# Editing an antibody against a Paenibacillus DUF3221 protein

The target is a DUF3221 domain-containing protein from Paenibacillus, possibly just one domain of it.

Target sequence: MKQSGTGERVLKKIIAAWLFMCMLTACTGPTSGGGDITILDKQLIGSTYWIVAEKTHSKEEGPVKIKVDNENTWNLLEVGRTYLSTYSYKSLDKGAKLLSVRHINEGQSATK

Starting antibody Fv: VH: EVQLVESGGVLVKPGGSLKLSCAASGFTFSEYNMSWVRQTPEKRLEWVATIYSVRNRTYYTDDVKGRFTVSRDNARNNLFLQMSHLRSEDTGIYYCSRISSSNALDFWGRGTTLTVSS VL: DIQMTQSPTSLSVSVGETVTITCRISENVFGNLAWYQQKEGKSPQLLVYAASNLEDGVPSRFSGSGSGTQYSLKINSLQSEDFGNYYCQHGDIGPFTFGGGTKVEIK

Folding the sequences together gives this model.
């Protein structure tokens, strides 16, 4: 009874139901954040790699702590540089998880 | 050898103002995040403020926001804490500390004592 | 706010005994926990960072352990220079939360 197309459709329904429930409850589950972030600090806590970053466009919100699962990615990130990134979190006080990070393109100037 | 030396603590009346200083040596001061931590007469340790090396971004514990300002002079290797509207609960020993890459306070100064009393 | 409960509040022990100090935190801190020693009349000194890593120069009789919401500092074969106060600390983005302290004193 292997139904790869049905399995995908069931998964999509589960994801859609989760997203719908998040919208109805002022969602306490995972939230995506992102945009231009500037690396304030890099931290290695045990075997866990972290960055401390501030959002370029929301400076009064304070910094966010973002877990970086990939050691090579963490090693290449530079303190003081601004990157275009996405991250997920349940509560920013508990930290976030880095989803993507890339250099800012020539046409997308970082804030000075 | 890393050294941190705080100064400026005195007896001050409630509502008064005071600026604490911390002289740093033995490391590249401009590359490190720095904190002020105070110790109450009951020996509890309380974080006060942090200043980051990047863009001198500052953060404060809630009960000092609007009253205290942390700043740094990287050219002279100095950290400062400007305090105003002092209260009796601000009494304590104020330590200057360096933040490591493991988010720990790896060096502490000797402390300077502030007493806020009528 | 993160609440940190350090136990015991005080210990009366003899040289050569083994001491364990426990820090319980109201939330999972994922090993982001440090231990400090403060001897009488001195400033605090870092002993352990990231739950289990000894700071350079700290004797190997000290060890840190734990995960999640519970962490411990262990002093094997306590020496006379180990008497003083011990504090656990959770570090975050600027907010550092400290435990209430444990006084270790000579019996």
């Amino acid at each position: 009874m292997k139904q790869s197309g049905t399995g995908e459709r069931v998964l999509k329904k589960i994801i859609a139901a989760w997203l719908f429930m998040c919208m109805l409850t002022a969602c306490t589950g995972p939230t995506s954040g992102g945009g231009d972030i500037t690396i304030l600090d890099k931290q290695l806590i045990g075997s866990t790699y972290w960055i401390v970053a501030e959002k370029t466009h929301s400076k009064e919100e304070g910094p966010v702590k973002i877990k970086v699962d990939n050691e090579n990615t963490w090693n290449l990130l530079e303190v003081g540089r601004t990157y275009l990134s996405t991250y997920s979190y349940k509560s920013l006080d508990k930290g976030a998880k880095l989803l993507s990070v890339r250099h800012i393109n020539e046409g997308q100037s970082a804030t000075k | 050898e890393v050294q941190l030396v705080e100064s400026g603590g005195v007896l001050v009346k409630p509502g008064g103002s005071l600026k604490l200083s911390c002289a740093a040596s033995g490391f590249t001061f401009s590359e490190y995040n720095m904190s002020w931590v105070r110790q109450t007469p009951e020996k509890r340790l309380e974080w006060v403020a942090t200043i980051y090396s990047v863009r001198n971004r500052t953060y404060y514990t809630d009960d000092v926001k609007g009253r205290f300002t942390v700043s740094r002079d990287n050219a002279r290797n100095n950290l400062f804490l400007q305090m105003s509207h002092l209260r009796s609960e601000d009494t304590g020993i104020y330590y200057c500390s360096r933040i490591s890459s493991s988010n720990a306070l790896d060096f502490w100064g000797r402390g300077t004592t502030l007493t806020v009393s009528s | 706010d993160i609440q940190m409960t350090q136990s015991p509040t005080s210990l009366s022990v003899s040289v050569g005994e083994t001491v364990t100090i426990t820090c319980r935190i109201s939330e999972n801190v994922f090993g982001n926990l440090a231990w400090y020693q403060q001897k009488e009349g001195k400033s605090p000194q870092l002993l352990v960072y990231a739950a289990s890593n000894l700071e350079d120069g700290v004797p190997s009789r000290f060890s840190g352990s734990g995960s999640g919401t519970q962490y411990s500092l262990k002093i094997n074969s306590l020496q006379s220079e180990d008497f003083g106060n011990y504090y656990c600390q959770h570090g975050d983005i600027g907010p550092f939360t400290f435990g209430g302290g444990t006084k270790v004193e000579i019996k």

The site consists mostly of strands, including target Thr38 to Ile45, with neighbouring loops and helical residues. Numbering runs sequentially along each chain, without an antibody scheme.

All structures and outcomes here are predictions, with no binding measurements behind them. Each mutant is made from the working design and replaces it only by ranking higher. Binder residues are labelled heavy or light.

## Mutant 1

Problem: The starting antibody has no reliable pose, so its contacts are undefined. What does heavy Tyr52Arg + Tyr59Val + Ser101Gly + light Asn53Leu do?

Solution: It ranks lower. The pose remains uncertain, leaving no contacts to explain why.

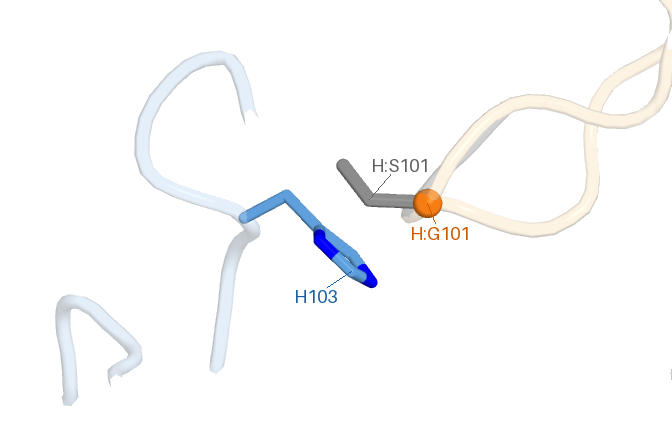
Heavy Ser101Gly near target His103, with the old binder laid onto the new pose (old side chain gray, new orange, target residues blue). In every panel, a dashed line is a polar contact in that particular model; the description keeps to bonds found in a majority of the models.

## Mutant 2

Problem: From the same start, how does heavy Ser101Asn + light Phe30Asp + Asn32Asp + Ile93Arg fare?

Solution: It ranks higher and becomes the working design, with a defined pose. Heavy Asn101 in CDR-H3 hydrogen-bonds with target Leu44, backbone to backbone. Light Asp32 in CDR-L1 contacts target Ile45 and forms a salt bridge with Lys65, while light Asp30 makes no lasting contact. Light Arg93 in CDR-L3 lies along target Pro63, Val64 and Lys65 and pairs with Asp93. Complementary charges probably help, though no edit can be credited alone.

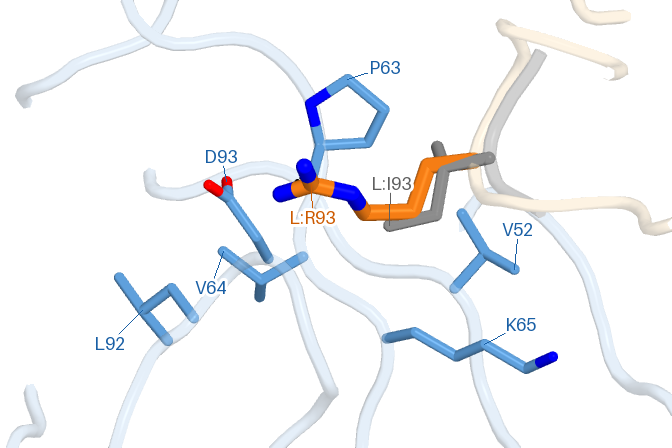
Light Ile93Arg with target Pro63, Val64, Lys65 and Asp93.

## Mutant 3

Problem: Heavy Tyr52 in CDR-H2 rests against target Leu40 and Val52. What follows from heavy Tyr52Gln?

Solution: The mutant ranks far lower and loses its reliable pose. Polar glutamine probably covers this hydrophobic patch less well than an aromatic ring.

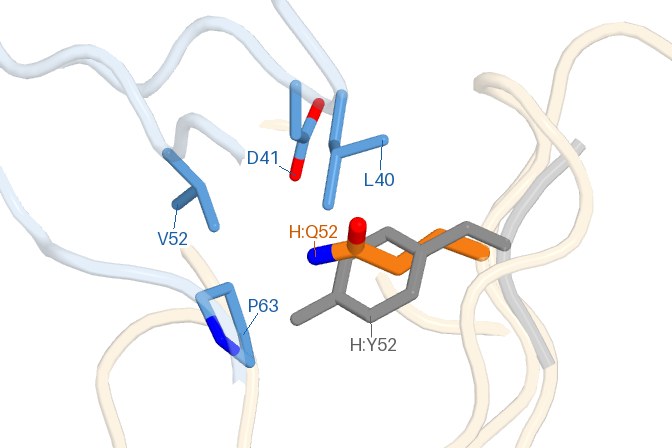
Heavy Tyr52Gln, laid onto the earlier pose, with target Leu40 and Val52.

## Mutant 4

Problem: How does heavy Tyr52Val fare against those same target residues?

Solution: It ranks far worse, with no dependable pose. Valine is hydrophobic but short, so the ring's reach and breadth probably matter too.

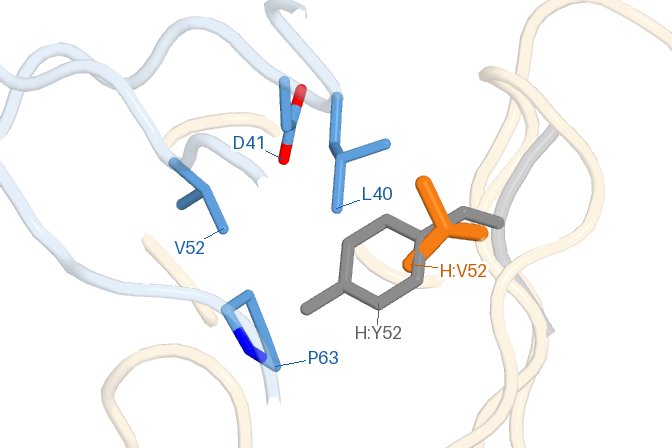
Heavy Tyr52Val, laid onto the earlier pose, near target Leu40 and Val52.

## Mutant 5

Problem: Light Ala50 in CDR-L2 touches target Ile45. What does light Ala50Asp do?

Solution: The design ranks far lower, and its placement becomes uncertain. Burying a carboxylate against isoleucine is likely costly.

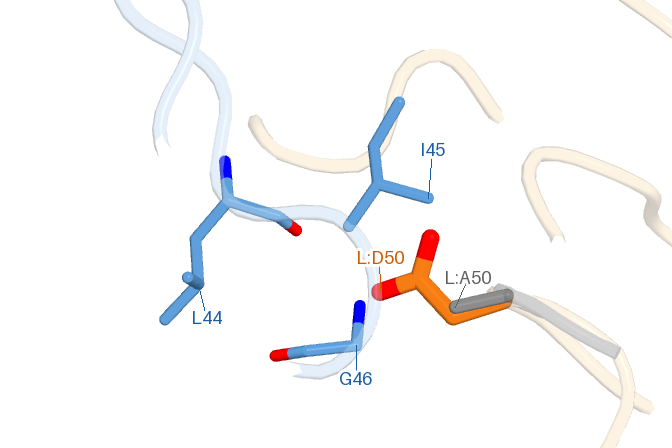
Light Ala50Asp, laid onto the earlier pose, beside target Ile45.

## Mutant 6

Problem: Heavy Asn33 in CDR-H1 hydrogen-bonds to target Asp41. What happens with heavy Asn33His?

Solution: This mutant ranks lower, without a trustworthy pose. Histidine can donate hydrogen bonds, but its bulkier ring may not fit the same geometry.

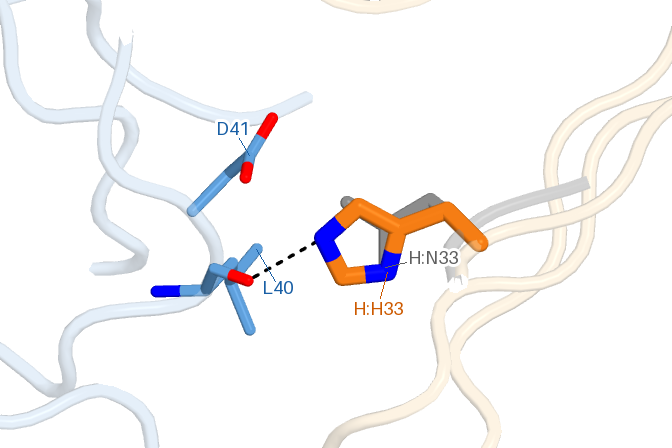
Heavy Asn33His with target Leu40 and Asp41.

## Mutant 7

Problem: Light Pro95 in CDR-L3 makes no lasting target contact. How does light Pro95Arg compare?

Solution: It ranks far higher and becomes the working design. Light Arg95 also stays off the target, but light Arg93 gains a hydrogen bond to the target Asp93 backbone. Packing is lost between heavy Arg57 and target Lys59, and between light Glu27 and target Lys94. Removing proline may let the loop settle differently, though the contacts do not fully explain the gain.

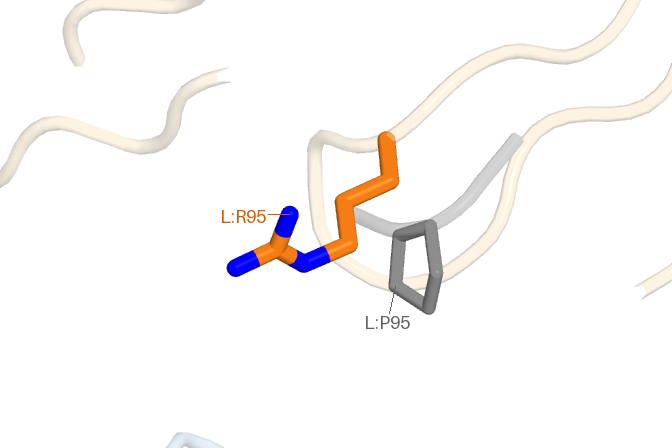
Light Pro95Arg, with no target residue close enough to draw.

## Mutant 8

Problem: Heavy Glu31 has no stable contact, heavy Asn101 bonds to target Leu44, and light Asp32 touches target Ile45. Light Arg93 contacts target Val52 and Pro63 to Lys65, hydrogen-bonding to the Pro63 and Asp93 backbones. What does heavy Glu31Lys + Asn101Ser + light Asp32Thr + Arg93Ile do?

Solution: The combination ranks far worse. Heavy Lys31 stays clear, while heavy Ser101 and light Thr32 preserve their predecessors' contacts. Light Ile93 keeps most of the packing but cannot supply arginine's hydrogen bonds, a plausible cost. Heavy Ser102 also loses its bond to the target Leu44 backbone.

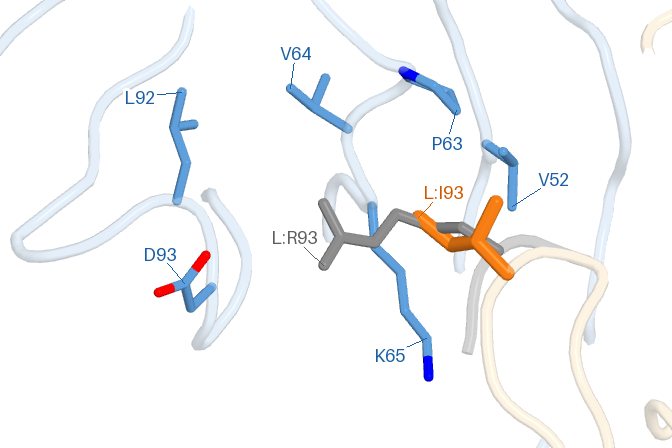
Light Arg93Ile with target Val52, Pro63, Lys65 and Asp93.

## Mutant 9

Problem: Heavy Arg57 pairs with target Glu54, heavy Tyr59 touches target Pro63, light Glu27 pairs with target Lys94, and light Arg93 packs and bonds as before. How does heavy Arg57Lys + Tyr59Glu + light Glu27Ile + Arg93Thr fare?

Solution: It ranks far lower. Heavy Lys57 keeps the salt bridge and adds contacts with target Leu40 and the Lys59 backbone. Heavy Glu59 and light Thr93 still pack, but the light Glu27 salt bridge and light Arg93 hydrogen bonds disappear. These polar losses may outweigh the additions.

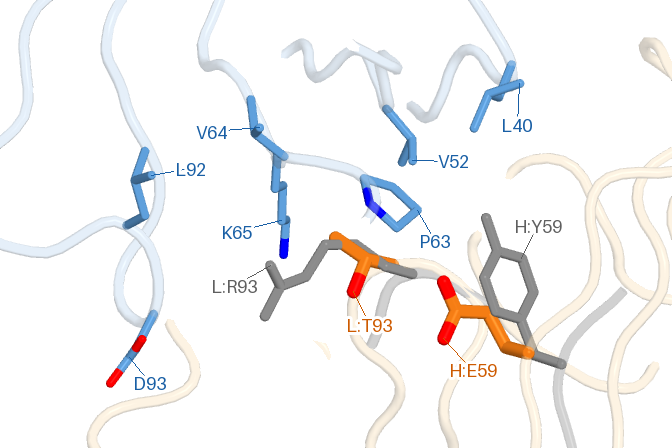
Light Arg93Thr + heavy Tyr59Glu with target Val52, Pro63, Lys65 and Asp93.

## Mutant 10

Problem: Heavy Tyr59 rests on target Pro63, and heavy Ser102 hydrogen-bonds to the target Leu44 backbone. What about heavy Tyr59Leu + Ser102Met?

Solution: The pair ranks far worse. Heavy Leu59 still meets target Pro63, while heavy Met102 trades the hydrogen bond for packing on Leu44. Heavy Asn103 stops packing on target Gln43, and light Ala50 on target Ile45. Methionine may crowd this strand, although either edit could be responsible.

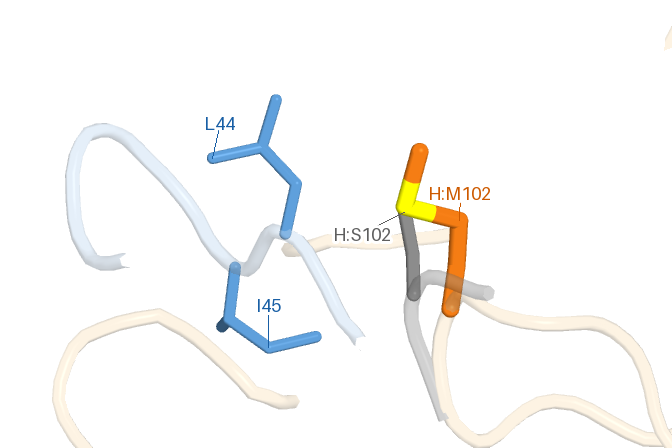
Heavy Ser102Met with target Leu44 and Ile45.

## Mutant 11

Problem: Neither heavy Ser53 in CDR-H2 nor light Phe96 in CDR-L3 consistently touches the target. What does heavy Ser53Arg + light Phe96Tyr do?

Solution: This mutant ranks better and becomes the working design. Heavy Arg53 reaches target Val79, while light Tyr96 remains out of contact. Heavy Arg55 now touches target Leu40, hydrogen-bonds to the Gly80 backbone and escapes the like charge of Lys59. A better-seated CDR-H2 is a likely reason, though the edits' separate shares are unknown.

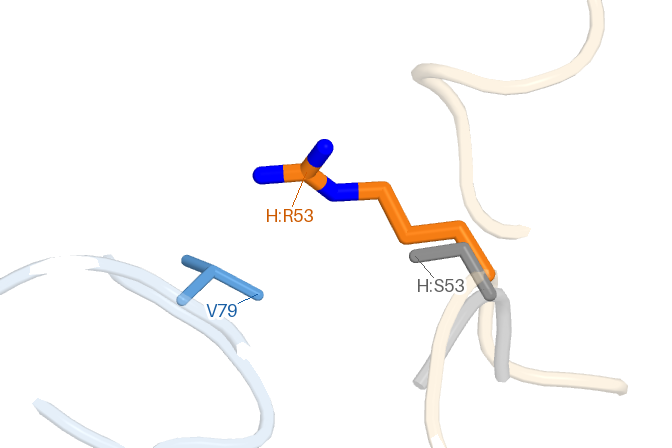
Heavy Ser53Arg beside target Val79.

## Mutant 12

Problem: Heavy Arg53 touches target Val79, light Gly31 grazes target Ile45, light Glu55 has no stable contact, and light Arg93 retains its backbone bonds. How does heavy Arg53Ser + light Gly31Lys + Glu55Ala + Arg93Ile compare?

Solution: It ranks lower. Light Lys31 and Ala55 add no contacts, heavy Ser53 loses target Val79, and light Ile93 packs without hydrogen bonds. Heavy Arg55 exchanges target Gly80 for a salt bridge with Glu54, and light Glu27 loses its salt bridge. The cost is probably shared.

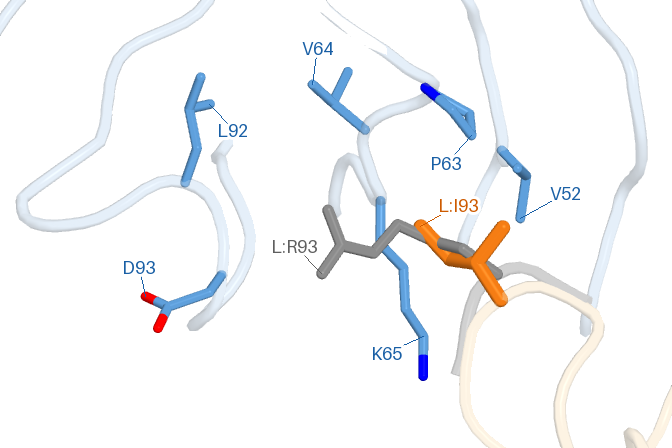
Light Arg93Ile with target Val52, Pro63, Val64 and Asp93.

## Mutant 13

Problem: Heavy Tyr52 contacts target Leu40, and light Ala50 contacts target Ile45. What follows from heavy Tyr52Gln + light Ala50Thr?

Solution: The result ranks far lower. Both new residues keep those partners, but the pose shifts. Heavy Arg55 and Arg57 leave target Leu40, and the bond to the target Gly80 backbone breaks. As mutant 3 suggests, the ring may help position the whole loop, though threonine could also contribute.

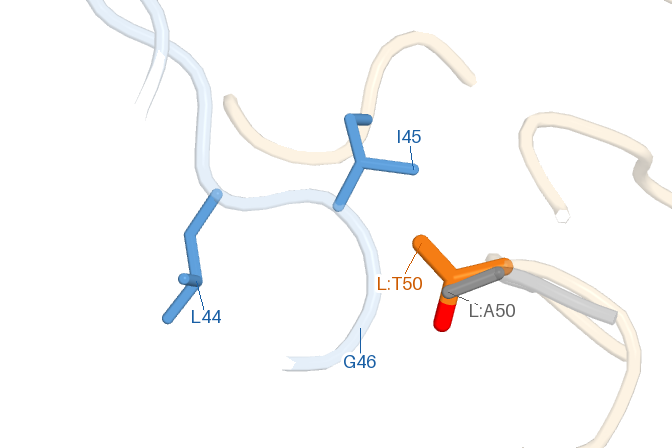
Light Ala50Thr with target Leu44, Ile45 and Gly46.

## Mutant 14

Problem: Heavy Tyr59 and light Arg93, with its backbone bonds, both lean on target Pro63. How does heavy Tyr59Ser + light Arg93Tyr fare?

Solution: It ranks far worse. Heavy Ser59 loses contact, and light Tyr93 still packs but bonds to the target Lys65 backbone instead. Heavy Arg55 leaves target Leu40 and Gly80. New salt bridges, heavy Arg55 to target Glu54 and light Asp92 to target Lys65, apparently fail to compensate.

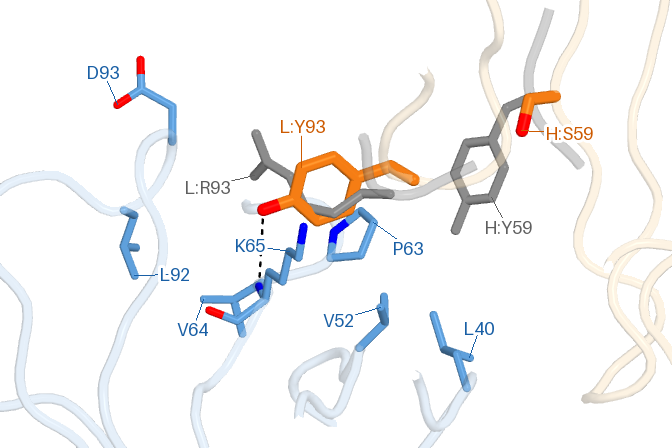
Light Arg93Tyr + heavy Tyr59Ser with target Val52, Pro63 and Lys65.

## Mutant 15

Problem: Heavy Tyr52 and Arg57 touch target Leu40, the arginine also pairing with target Glu54. Heavy Ser102 and Asn103 hydrogen-bond to target Leu44 and Gln43, respectively. What does heavy Tyr52Thr + Arg57Asn + Ser102Thr + Asn103Arg do?

Solution: It ranks far lower, with no credible pose. Losing the ring may suffice, judging by mutants 3 and 4, but both loops change together.

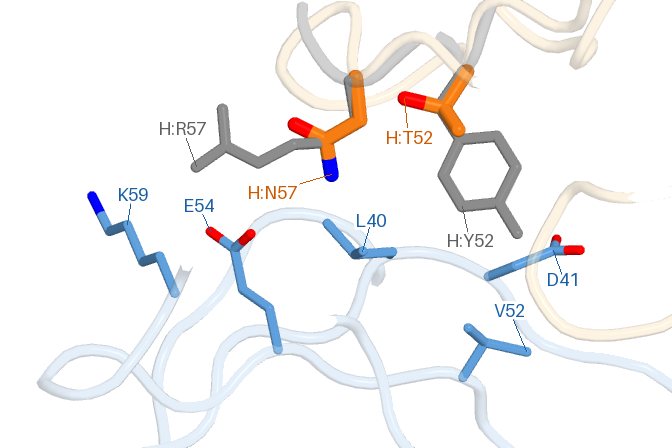
Heavy Arg57Asn + Tyr52Thr, laid onto the earlier pose, with target Leu40, Val52 and Glu54.

## Mutant 16

Problem: Light Asp30 brushes target Ile45 and Trp50, while light Arg93 bonds to the target Pro63 and Asp93 backbones. What about light Asp30Glu + Arg93Leu?

Solution: These edits rank worse. Light Glu30 remains marginal, and light Leu93 preserves the packing without the hydrogen bonds. Heavy Arg55 swaps target Leu40 and Gly80 for Thr38 and Glu54. Packing alone seems insufficient at light position 93.

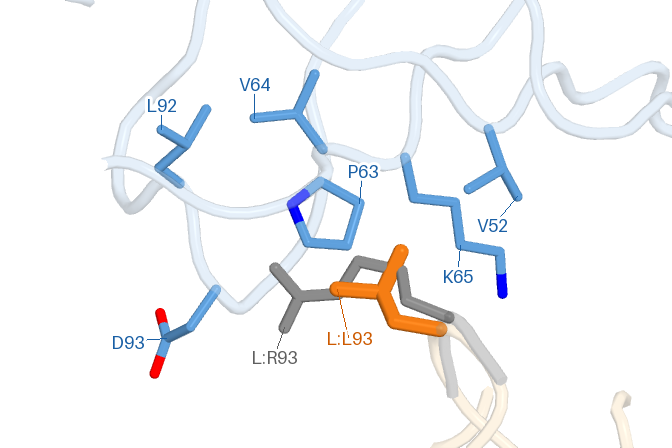
Light Arg93Leu with target Val52, Pro63, Lys65 and Asp93.

## Mutant 17

Problem: Heavy Arg57 touches target Leu40 and pairs with Glu54 near the like-charged Lys59, while light Arg93 lies along target Pro63 to Lys65. How does heavy Arg57Asp + light Arg93Trp compare?

Solution: The mutant ranks far lower, and its pose is unresolved. Aspartate may repel target Glu54, and rigid tryptophan probably cannot reproduce arginine's bonds.

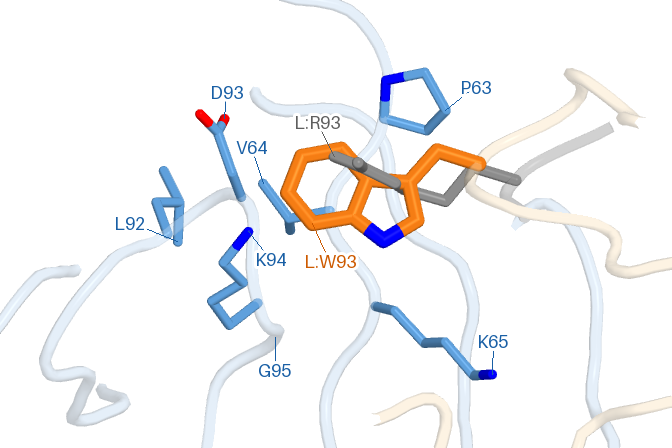
Light Arg93Trp with target Pro63, Val64, Lys65 and Asp93.

## What this target wants

Mutant 11 is the overall best, ranking far higher than the start with a confidently predicted interface. It carries heavy Ser53Arg + Ser101Asn + light Phe30Asp + Asn32Asp + Ile93Arg + Pro95Arg + Phe96Tyr.

Final sequence: VH: EVQLVESGGVLVKPGGSLKLSCAASGFTFSEYNMSWVRQTPEKRLEWVATIYRVRNRTYYTDDVKGRFTVSRDNARNNLFLQMSHLRSEDTGIYYCSRISNSNALDFWGRGTTLTVSS VL: DIQMTQSPTSLSVSVGETVTITCRISENVDGDLAWYQQKEGKSPQLLVYAASNLEDGVPSRFSGSGSGTQYSLKINSLQSEDFGNYYCQHGDRGRYTFGGGTKVEIK

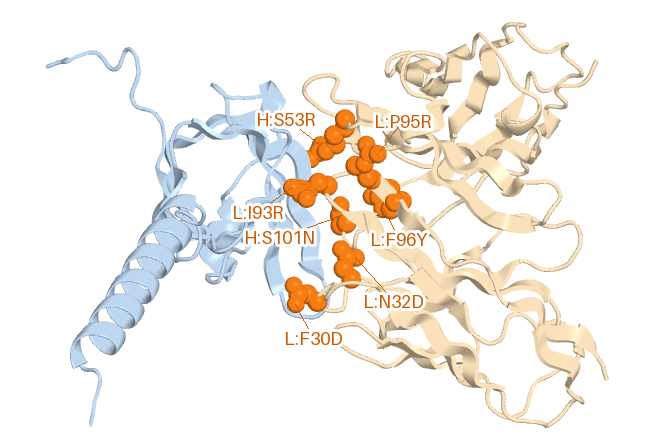
The final complex, target pale blue and binder pale orange, with side chains that differ from the start as orange spheres.

In single edits, the predictions favor aromatic heavy Tyr52 against target Leu40, compact heavy Asn33 bonding to target Asp41, and small, nonpolar light Ala50 against target Ile45. They also prefer light Arg95 to proline, probably indirectly.

With less certainty, combined edits favor light Arg93, which both packs along target Pro63 to Lys65 and donates hydrogen bonds to the backbone. They also support small polar heavy Ser102 and Asn103 along target Gln43 and Leu44, long heavy Arg53 reaching target Val79, and heavy Tyr59 on target Pro63. The favored design matches charges too: heavy Arg57 with target Glu54, light Asp32 with target Lys65, and light Glu27 with target Lys94.

The predictions argue against removing the ring at heavy position 52, placing an acid against target Ile45, or trading hydrogen bonds to the target backbone for packing alone.